# Supplementary Note: Side-Chain Replacements in an Antibody Fv Modelled Against a Spiroplasma DUF559 Domain-Containing Protein

## The sequences and the site

The target is a DUF559 domain-containing protein from Spiroplasma, and the chain shown may be only one domain of it.

Target sequence: MDSILEEEIYTQLKKHLNGERFEIIPQVKQSGFRIDLGIKDKTTGNFVLLIECDGHTYHSKPMYRARDIWRQSILESNGWKFERISLLQWWKGNQNKVIERVLKKIETLS

Starting antibody Fv, heavy-chain and light-chain variable domains: VH: EVQLQQSGTVLARPGTSVKMSCKASGYTFTDNKMHWVKQRPGQGLEWIGSINPFLGRTNYKQKFKGKAKLTAVTSASTAYMEVNSLTNEDSAVYYCTRINNLAVLDYWGQGTLVTVSA VL: DIQMTQTTSSLSASLGDRVTIGCRASQDIEIFLNWYQQKPDGAVRLLIYYADELQSGVPSRFSGSGSGTHFSLTISNLEQEDIGTYFCHQLINFVSTFGSGTKLEIK

Computed backbone of the complex, before any changes:
Amino acid sequence: MDSILEEEIYTQLKKHLNGERFEIIPQVKQSGFRIDLGIKDKTTGNFVLLIECDGHTYHSKPMYRARDIWRQSILESNGWKFERISLLQWWKGNQNKVIERVLKKIETLS
Amino acid sequence: EVQLQQSGTVLARPGTSVKMSCKASGYTFTDNKMHWVKQRPGQGLEWIGSINPFLGRTNYKQKFKGKAKLTAVTSASTAYMEVNSLTNEDSAVYYCTRINNLAVLDYWGQGTLVTVSA
Amino acid sequence: DIQMTQTTSSLSASLGDRVTIGCRASQDIEIFLNWYQQKPDGAVRLLIYYADELQSGVPSRFSGSGSGTHFSLTISNLEQEDIGTYFCHQLINFVSTFGSGTKLEIK
């Protein structure tokens, strides 16, 4: 985990997810890309959801922003499901709503 | 009320180690990470590292890797920092401080003075 | 690492004055800049978080502004209890950094 945002989201998900069924994998390498978090269903061995934690200070240049959008498009076209969580959405927004949204999406996809 | 109570003043000899404590109360200890900050006499605040007591994960400023060791005992709601191979440069006040769920250091301990002298 | 620069190391002002303390980040940190006060006895408290949000229990004469790389803390109607050292701080990644501090004295 490369940021405080990533670690906080990991921590909150670990508190709420069924750890007998789901595993949270940081720094998932998929199709040549690195994804911040992946939710793995232990019963199938497959990832059900990939999660990006957007740190704007990590990528201030427009080129990096465009690259992030492009790589998500590639992975989504191959059937991968994504959630994207921004610094403002998490720290200034409603953290409980973000977690609830993610948990509901995991339930729906699994 | 959140409180962070730090252990008392330490007089230590060069080459030894010191282990100081930070006892937390007024909140669920594993809900928040604990950070440690160094301040030498007449100097500013310098971040040392942090510990996530839920995950057991630590992060250190590069210069303190191998120098400081952060641990926590969740049953005692206490964070610890050990500083090894003490030199005069380690003479400082050391603070523990809690990071809240907004990523802000909202409560600070009173500080532990460590004096290293021959 | 993100460097936090406070170019003014000390500042002397009179009671009732309005003072402004600056802070510059070496990288864009959006609004994620905090201000701390250290009293002469060593006690540290949070004043402002997210550049301009006043912490509970802090007098309204304290205010913050800025975003990106340039930030300021303003104390209006300076009081004797405001003596101390003021630090800016960021914690966006795991490497927390503080400014060098600005010592405020009352003349």

Residues are numbered sequentially along each chain shown, not by an antibody numbering scheme. All structures and binding effects described here are computed estimates, and none has been tested by experiment.

The modelled site is mostly helical. One part, near the start of the target, offers Met1, Ile4, Glu7, Glu8, Tyr10, Thr11, Lys14 and Lys15. The other offers Leu87, Leu88, Trp91, Lys92 and Gln95. The surface therefore mixes greasy patches with both acidic and basic side chains.

In the starting model, the heavy-chain CDR1 and CDR2 cover the first part. Asp31 pairs with target Lys15, Lys33 with target Glu7, and Phe54, Leu55 and Arg57 lie along the same stretch. The light chain places Ile31, Phe32 and Tyr50 over the Leu87 to Lys92 surface, while its CDR3 reaches toward Ile4. Each mutant below is compared with the current lead, which at first is this starting design.

## Heavy-chain CDR3 position 102 and CDR2 position 55

The first mutant carries heavy-chain Leu102Lys, in CDR3. The leucine makes only marginal contact with target Trp91. The replacement brings a predicted gain, and the mutant becomes the current lead. Lys102 touches Trp91 as lightly as leucine did, while light-chain Glu30 picks up a hydrogen bond to target His56. These contacts do not clearly explain the improvement.

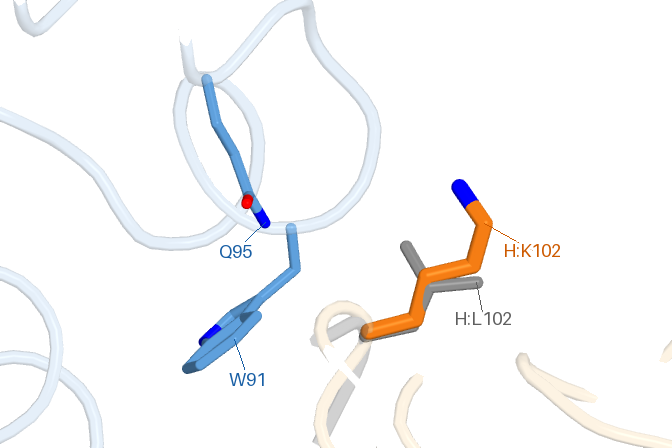
Heavy-chain Leu102Lys near target Trp91 and Gln95, with the old side chain in gray, the new one in orange and the target residues in blue. Each close-up shows one of several predicted models, with close polar atoms joined by dashes; the text counts only contacts that most of the models share.

Next comes heavy-chain Leu55Gln, in CDR2, where the leucine packs against target Glu7 and Tyr10. This replacement is predicted to be severely damaging, and the current lead is kept. The model does not settle on a reliable arrangement, so no new contacts can be read from it. Glutamine is polar where leucine is greasy, and the loss of a nonpolar surface beside Tyr10 is a plausible cause.

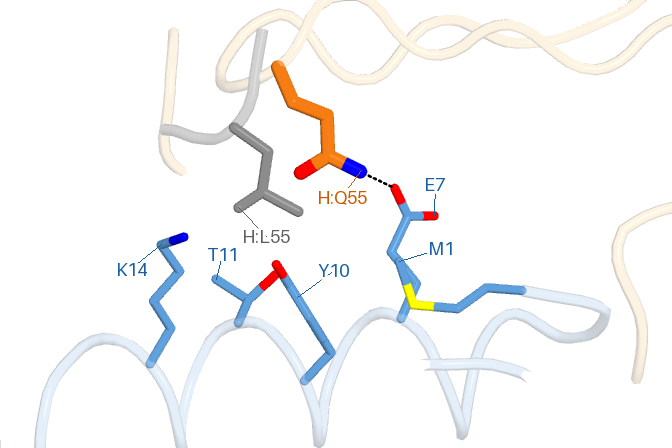
Heavy-chain Leu55Gln near target Met1, Glu7, Tyr10, Thr11 and Lys14.

## Heavy-chain CDR2 with light-chain positions

A triple mutant combines heavy-chain Phe54Pro with light-chain Ile31Val/Asn93Asp. Phe54 packs on target Thr11, Lys14 and Lys15; Ile31 packs on Leu88 and Lys92; Asn93 only grazes Ile4. Together the replacements are computed to be strongly unfavorable, and the lead stands. With no dependable modelled pose, the loss cannot be divided among them. Proline gives up the aromatic ring of Phe54, which may be part of the problem.

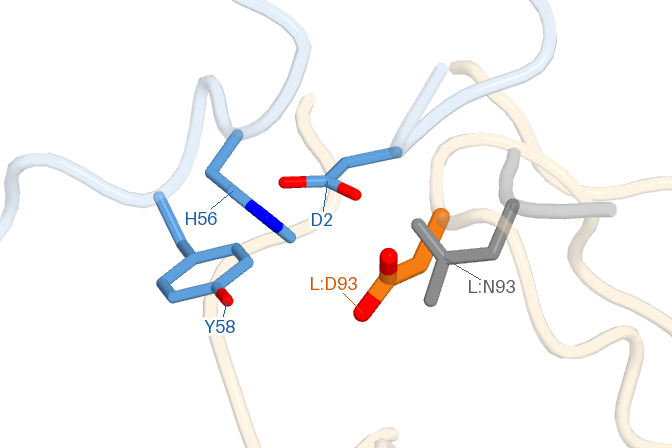
Light-chain Asn93Asp near target Asp2, His56 and Tyr58.

Heavy-chain Arg57Lys tests a CDR2 residue with several roles. The arginine side chain hydrogen-bonds to the backbone of target Met1, packs on that residue and forms a salt bridge with Glu7. The result is a predicted loss, so arginine stays. Lys57 keeps the packing and the salt bridge but not the hydrogen bond, and light-chain Ile31 no longer packs on Leu88. Positive charge alone therefore seems insufficient, and the missing hydrogen bond may matter.

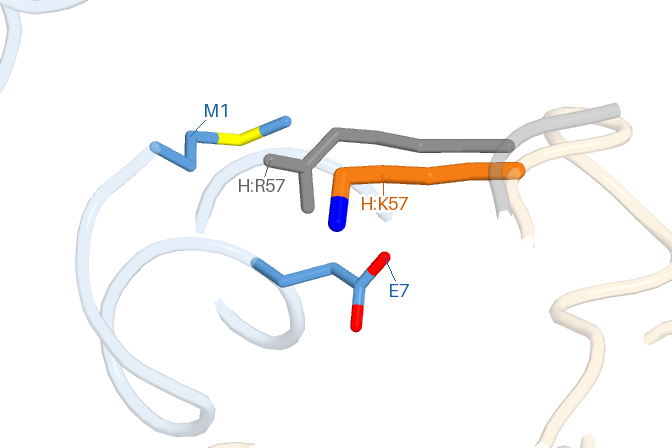
Heavy-chain Arg57Lys near target Met1 and Glu7.

Another triple mutant joins heavy-chain Arg57Thr to light-chain Asp28Glu/Tyr50Leu. Arg57 has the Met1 and Glu7 contacts just described. Asp28 packs on target His56 and hydrogen-bonds to it through its own backbone, and the Tyr50 side chain hydrogen-bonds to the backbone of Trp91 while packing on Trp91 and Lys92. The set is predicted to be damaging, and the lead is unchanged. Thr57 retains only a hydrogen bond to Glu7, Glu28 shifts its contacts to Thr57 of the target, and Leu50 packs on Lys92 alone. Heavy-chain Asn101 gains packing on Gln95, but light-chain Glu30 loses its bond to His56. Shorter or less polar side chains at heavy-chain 57 and light-chain 50 may both contribute, though the mutant cannot separate them.

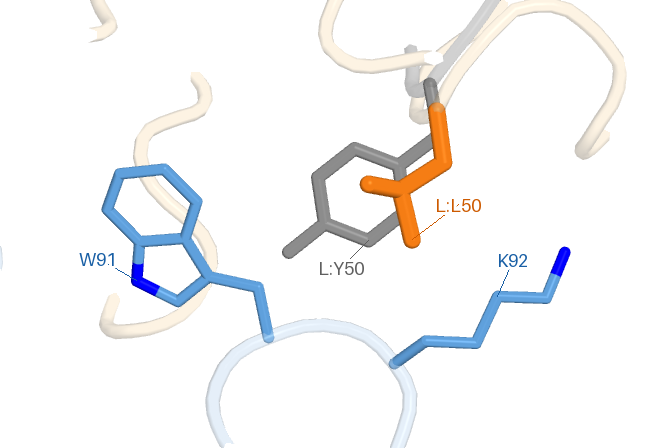
Light-chain Tyr50Leu near target Trp91 and Lys92.

Heavy-chain Asn59Ser, also in CDR2, replaces a residue that has only marginal contact with target Glu7. The mutant is predicted to be tolerated, with essentially no change, and the current lead is retained. Ser59 makes no lasting contact with the target. A smaller polar side chain probably costs little where the original was doing little.

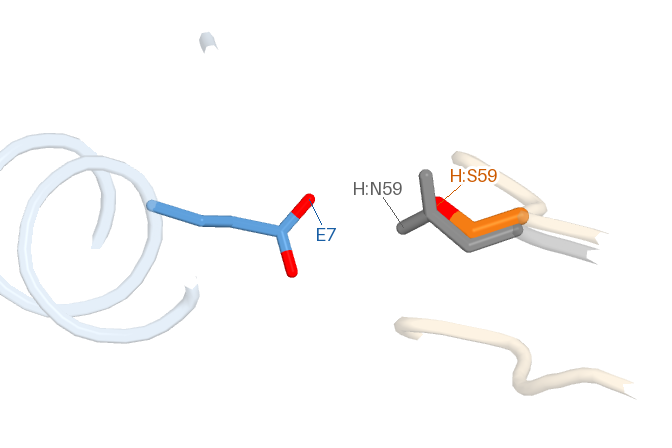
Heavy-chain Asn59Ser near target Glu7.

Heavy-chain Arg57Gln returns to the arginine that holds Met1 and Glu7, this time removing its charge while leaving a polar side chain. It is computed to be unfavorable, and Arg57 remains in the lead. Gln57 makes only slight contact with either target residue. Heavy-chain Asn52 gains a hydrogen bond to Glu7, whereas light-chain Ile31 loses its packing on Leu88. The likely reason is that an uncharged side chain cannot replace the salt bridge to acidic Glu7.

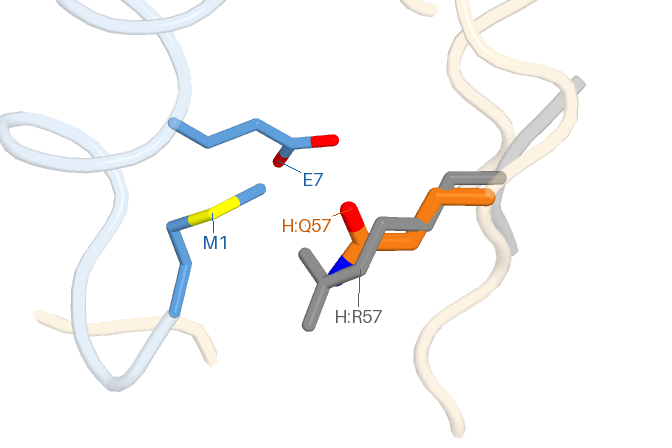
Heavy-chain Arg57Gln near target Met1 and Glu7.

## The Leu87 to Trp91 surface and heavy-chain CDR3

The next mutant combines heavy-chain Asp31Tyr/Asn52Lys with light-chain Phe32Gly. Asp31 forms a salt bridge with target Lys15, Asn52 hydrogen-bonds to Thr11, and Phe32 packs on Leu87, Leu88 and Trp91. A large predicted loss follows, and none of the three is carried forward. The complex is not modelled with confidence, and no single replacement can be blamed. Glycine does remove the whole aromatic side chain from a greasy surface, a likely contributor.

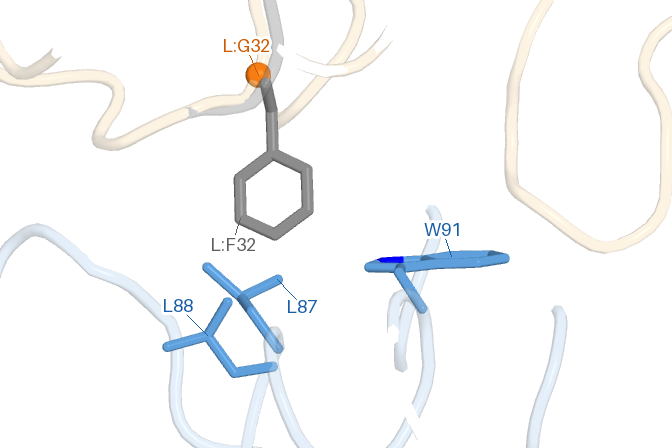
Light-chain Phe32Gly, laid onto the earlier design's pose, near target Leu87, Leu88 and Trp91.

Heavy-chain Ile99Phe changes a CDR3 residue that scarcely reaches target Ile4. It is predicted to be advantageous and becomes the current lead, on top of Lys102. Phe99 packs on Ile4, Glu8 and Trp91, so it touches both parts of the site. Elsewhere, heavy-chain Lys33 gains a salt bridge with Glu8 and Asn59 a hydrogen bond to Glu7, while light-chain Glu53 loses its salt bridge with Lys92. The larger aromatic side chain probably helps by covering more nonpolar surface.

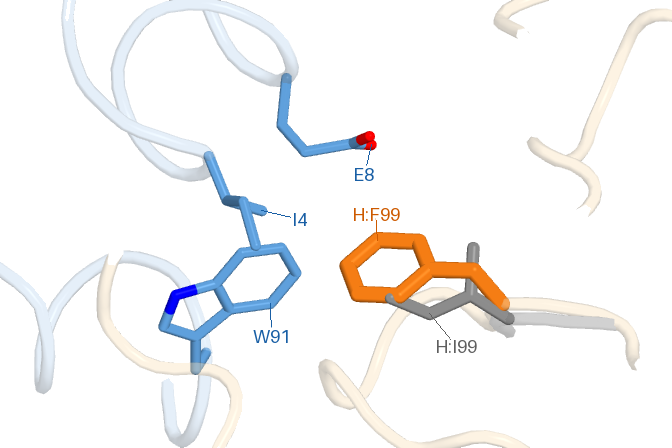
Heavy-chain Ile99Phe near target Ile4, Glu8 and Trp91.

Heavy-chain Arg57Trp/Phe99Pro and light-chain Phe32Tyr are then made together. They alter the arginine at Met1 and Glu7, the newly placed phenylalanine against Ile4, Glu8 and Trp91, and the light-chain ring over Leu87, Leu88 and Trp91. The combination is predicted to be severely damaging, and the lead does not change. No trustworthy pose emerges, so the individual effects stay unresolved. Losing the charge of Arg57 and the ring of Phe99 at once offers a reasonable explanation.

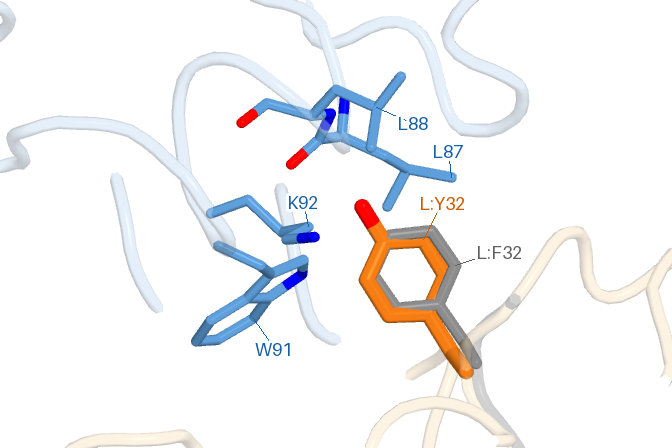
Light-chain Phe32Tyr, laid onto the earlier design's pose, near target Leu87, Leu88, Trp91 and Lys92.

## The start of the target and the Gln95 contact

Light-chain Phe94His lies in CDR3, where the phenylalanine of the current lead packs on target Ser3. The mutant is predicted to be neutral, and phenylalanine is kept for now. The His94 side chain hydrogen-bonds to the backbone of Met1 and Ser3 and packs on Asp2 and Ser3. Heavy-chain Asn52 also gains a hydrogen bond to Glu7, but light-chain Ile92 stops packing on Leu87. The new polar contacts may simply be offset by the lost greasy one.

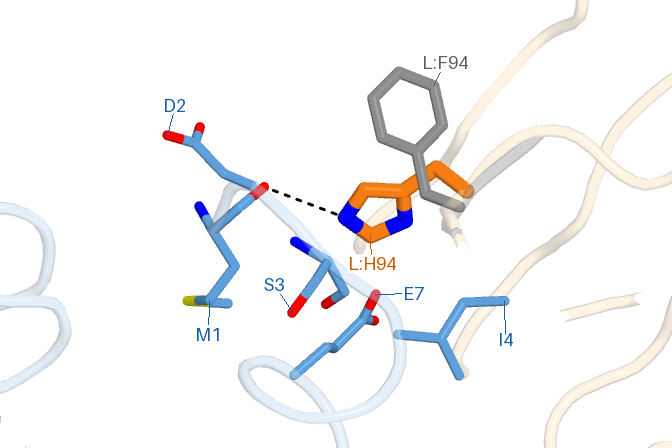
Light-chain Phe94His near target Met1, Asp2, Ser3, Ile4 and Glu7.

Heavy-chain Asn101Tyr, in CDR3, replaces a residue whose backbone hydrogen-bonds to target Gln95. A predicted loss results, and asparagine remains. Tyr101 preserves that backbone bond, and light-chain Glu53 regains its salt bridge with Lys92, but heavy-chain Asn59 loses its hydrogen bond to Glu7. The contacts only partly account for the outcome; the much larger side chain may fit poorly here.

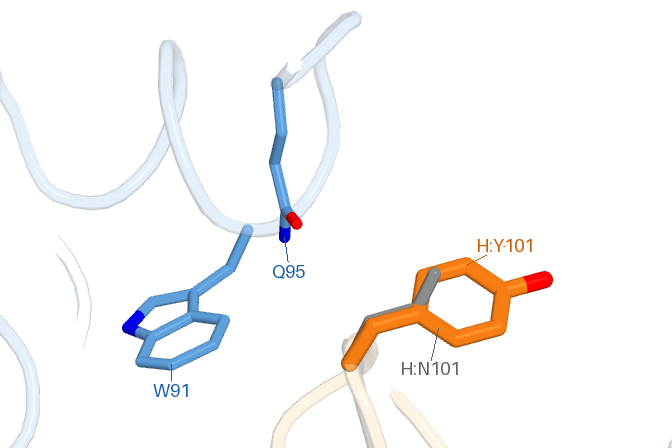
Heavy-chain Asn101Tyr near target Trp91 and Gln95.

Heavy-chain Thr30Trp/Asn101Gln and light-chain Glu30Tyr form another triple mutant. Thr30 is at the margin of target Lys15, Asn101 provides the backbone bond to Gln95, and Glu30 lightly touches His56, Thr57 and Leu88. Their joint effect is computed to be highly unfavorable, leaving the lead as it was. The modelled pose is too uncertain to interpret. All three side chains grow, two of them into large aromatics, so crowding is possible but unproven.

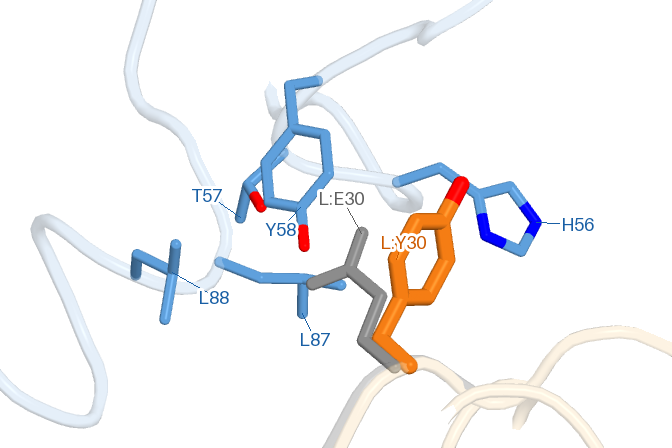
Light-chain Glu30Tyr, laid onto the earlier design's pose, near target His56, Thr57, Tyr58, Leu87 and Leu88.

## The Tyr10 and Lys14 side of the site

Heavy-chain Asp31Glu/Leu55Arg is combined with light-chain Ile31Tyr. In the current lead, Asp31 pairs with target Lys15, Leu55 packs on Tyr10 and Lys14, and Ile31 packs on Lys92. The mutant shows a large predicted loss and is set aside. Again the complex lacks a reliable pose, and the three effects cannot be separated. Arg55 would put positive charge near Lys14, which may be unwelcome.

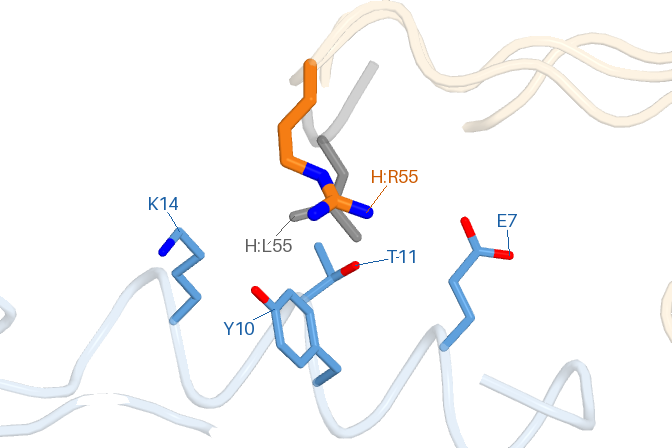
Heavy-chain Leu55Arg near target Glu7, Tyr10, Thr11 and Lys14.

Heavy-chain Leu55Tyr alone exchanges the same leucine, with its packing on Tyr10 and Lys14, for an aromatic residue. It too is predicted to be strongly damaging, and leucine stays. Tyr55 packs on Tyr10 but not on Lys14. Heavy-chain Lys33 gains packing on Glu7, yet Arg57 loses its salt bridge with that residue. The bulkier side chain probably disturbs its surroundings.

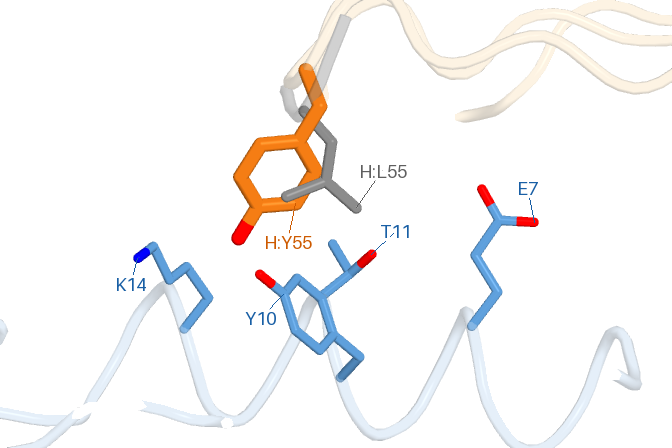
Heavy-chain Leu55Tyr near target Glu7, Tyr10, Thr11 and Lys14.

Heavy-chain Leu55Ile comes with light-chain Phe94His/Val95Pro. Leu55 packs on Tyr10 and Lys14, Phe94 packs on Ser3, and Val95 has no steady target contact. The mutant brings a predicted gain and becomes the current lead. Ile55 packs on Glu7 and Tyr10, while His94 and Pro95 make no lasting contact; heavy-chain Asn52 gains a hydrogen bond to Glu7. Isoleucine keeps the greasy character of leucine at a similar size, which may help. Phe94His alone was neutral, but neither Leu55Ile nor Val95Pro is isolated, so the source of the gain stays open.

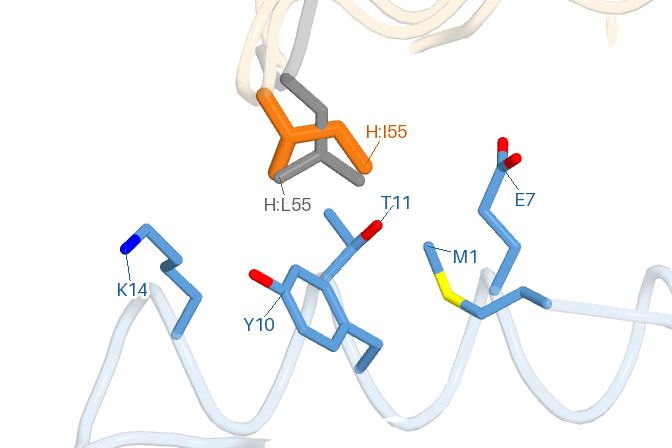
Heavy-chain Leu55Ile near target Met1, Glu7, Tyr10, Thr11 and Lys14.

## The final design

That last mutant is the overall best. It differs from the start by heavy-chain Leu55Ile/Ile99Phe/Leu102Lys and light-chain Phe94His/Val95Pro, and is predicted to bind far better than the starting design.

Final antibody Fv, heavy-chain and light-chain variable domains: VH: EVQLQQSGTVLARPGTSVKMSCKASGYTFTDNKMHWVKQRPGQGLEWIGSINPFIGRTNYKQKFKGKAKLTAVTSASTAYMEVNSLTNEDSAVYYCTRFNNKAVLDYWGQGTLVTVSA VL: DIQMTQTTSSLSASLGDRVTIGCRASQDIEIFLNWYQQKPDGAVRLLIYYADELQSGVPSRFSGSGSGTHFSLTISNLEQEDIGTYFCHQLINHPSTFGSGTKLEIK

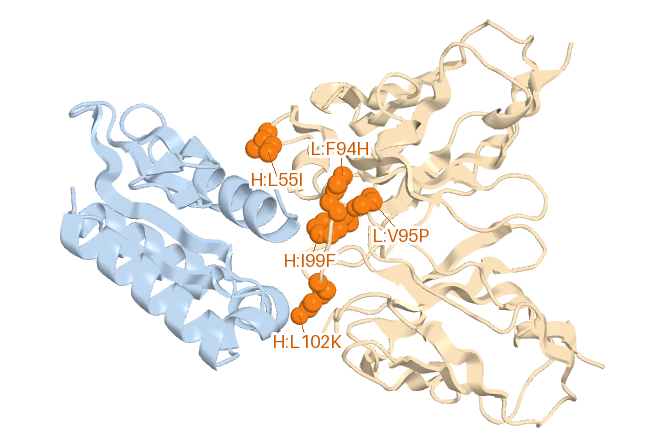
The whole final complex, with the target in pale blue, the binder in pale orange and the side chains that differ from the start shown as orange spheres.

## What this target wants from a binder

The predictions favor a greasy core framed by matched charges. At heavy-chain 99, phenylalanine is preferred to isoleucine, bridging target Ile4, Glu8 and Trp91. Heavy-chain 55 calls for a compact aliphatic residue beside Tyr10: glutamine and tyrosine each fail badly in the models, arginine appears only in a failing combination, and isoleucine only in a successful one.

At heavy-chain 57, arginine is favored near Met1 and Glu7. Lysine and glutamine are each predicted to be worse, and threonine and tryptophan occur only in losing combinations. In the final model, though, Arg57 shows only packing on Met1, so its exact role is uncertain. Nearby, heavy-chain Lys33 suits acidic Glu7 and Glu8, and Asp31 suits basic Lys15; the latter was changed only alongside other residues.

On the light chain, Phe32, Ile31 and Tyr50 cover the Leu87 to Lys92 surface. Every mutant that altered them is predicted to be worse, but always with other replacements present, so keeping them is a cautious choice. The same caution applies to heavy-chain Phe54 over Thr11, Lys14 and Lys15. Heavy-chain Asn101 is best left alone, since tyrosine is unfavorable even with the backbone bond to Gln95 intact.

Some positions look more forgiving. Light-chain 94 accepts histidine, and heavy-chain 59 accepted serine, though before Asn59 had gained its bond to Glu7. Lysine at heavy-chain 102 is favored for reasons the contacts do not reveal. What the predictions advise against is polarity or excess bulk at heavy-chain 55, and loss of arginine at heavy-chain 57.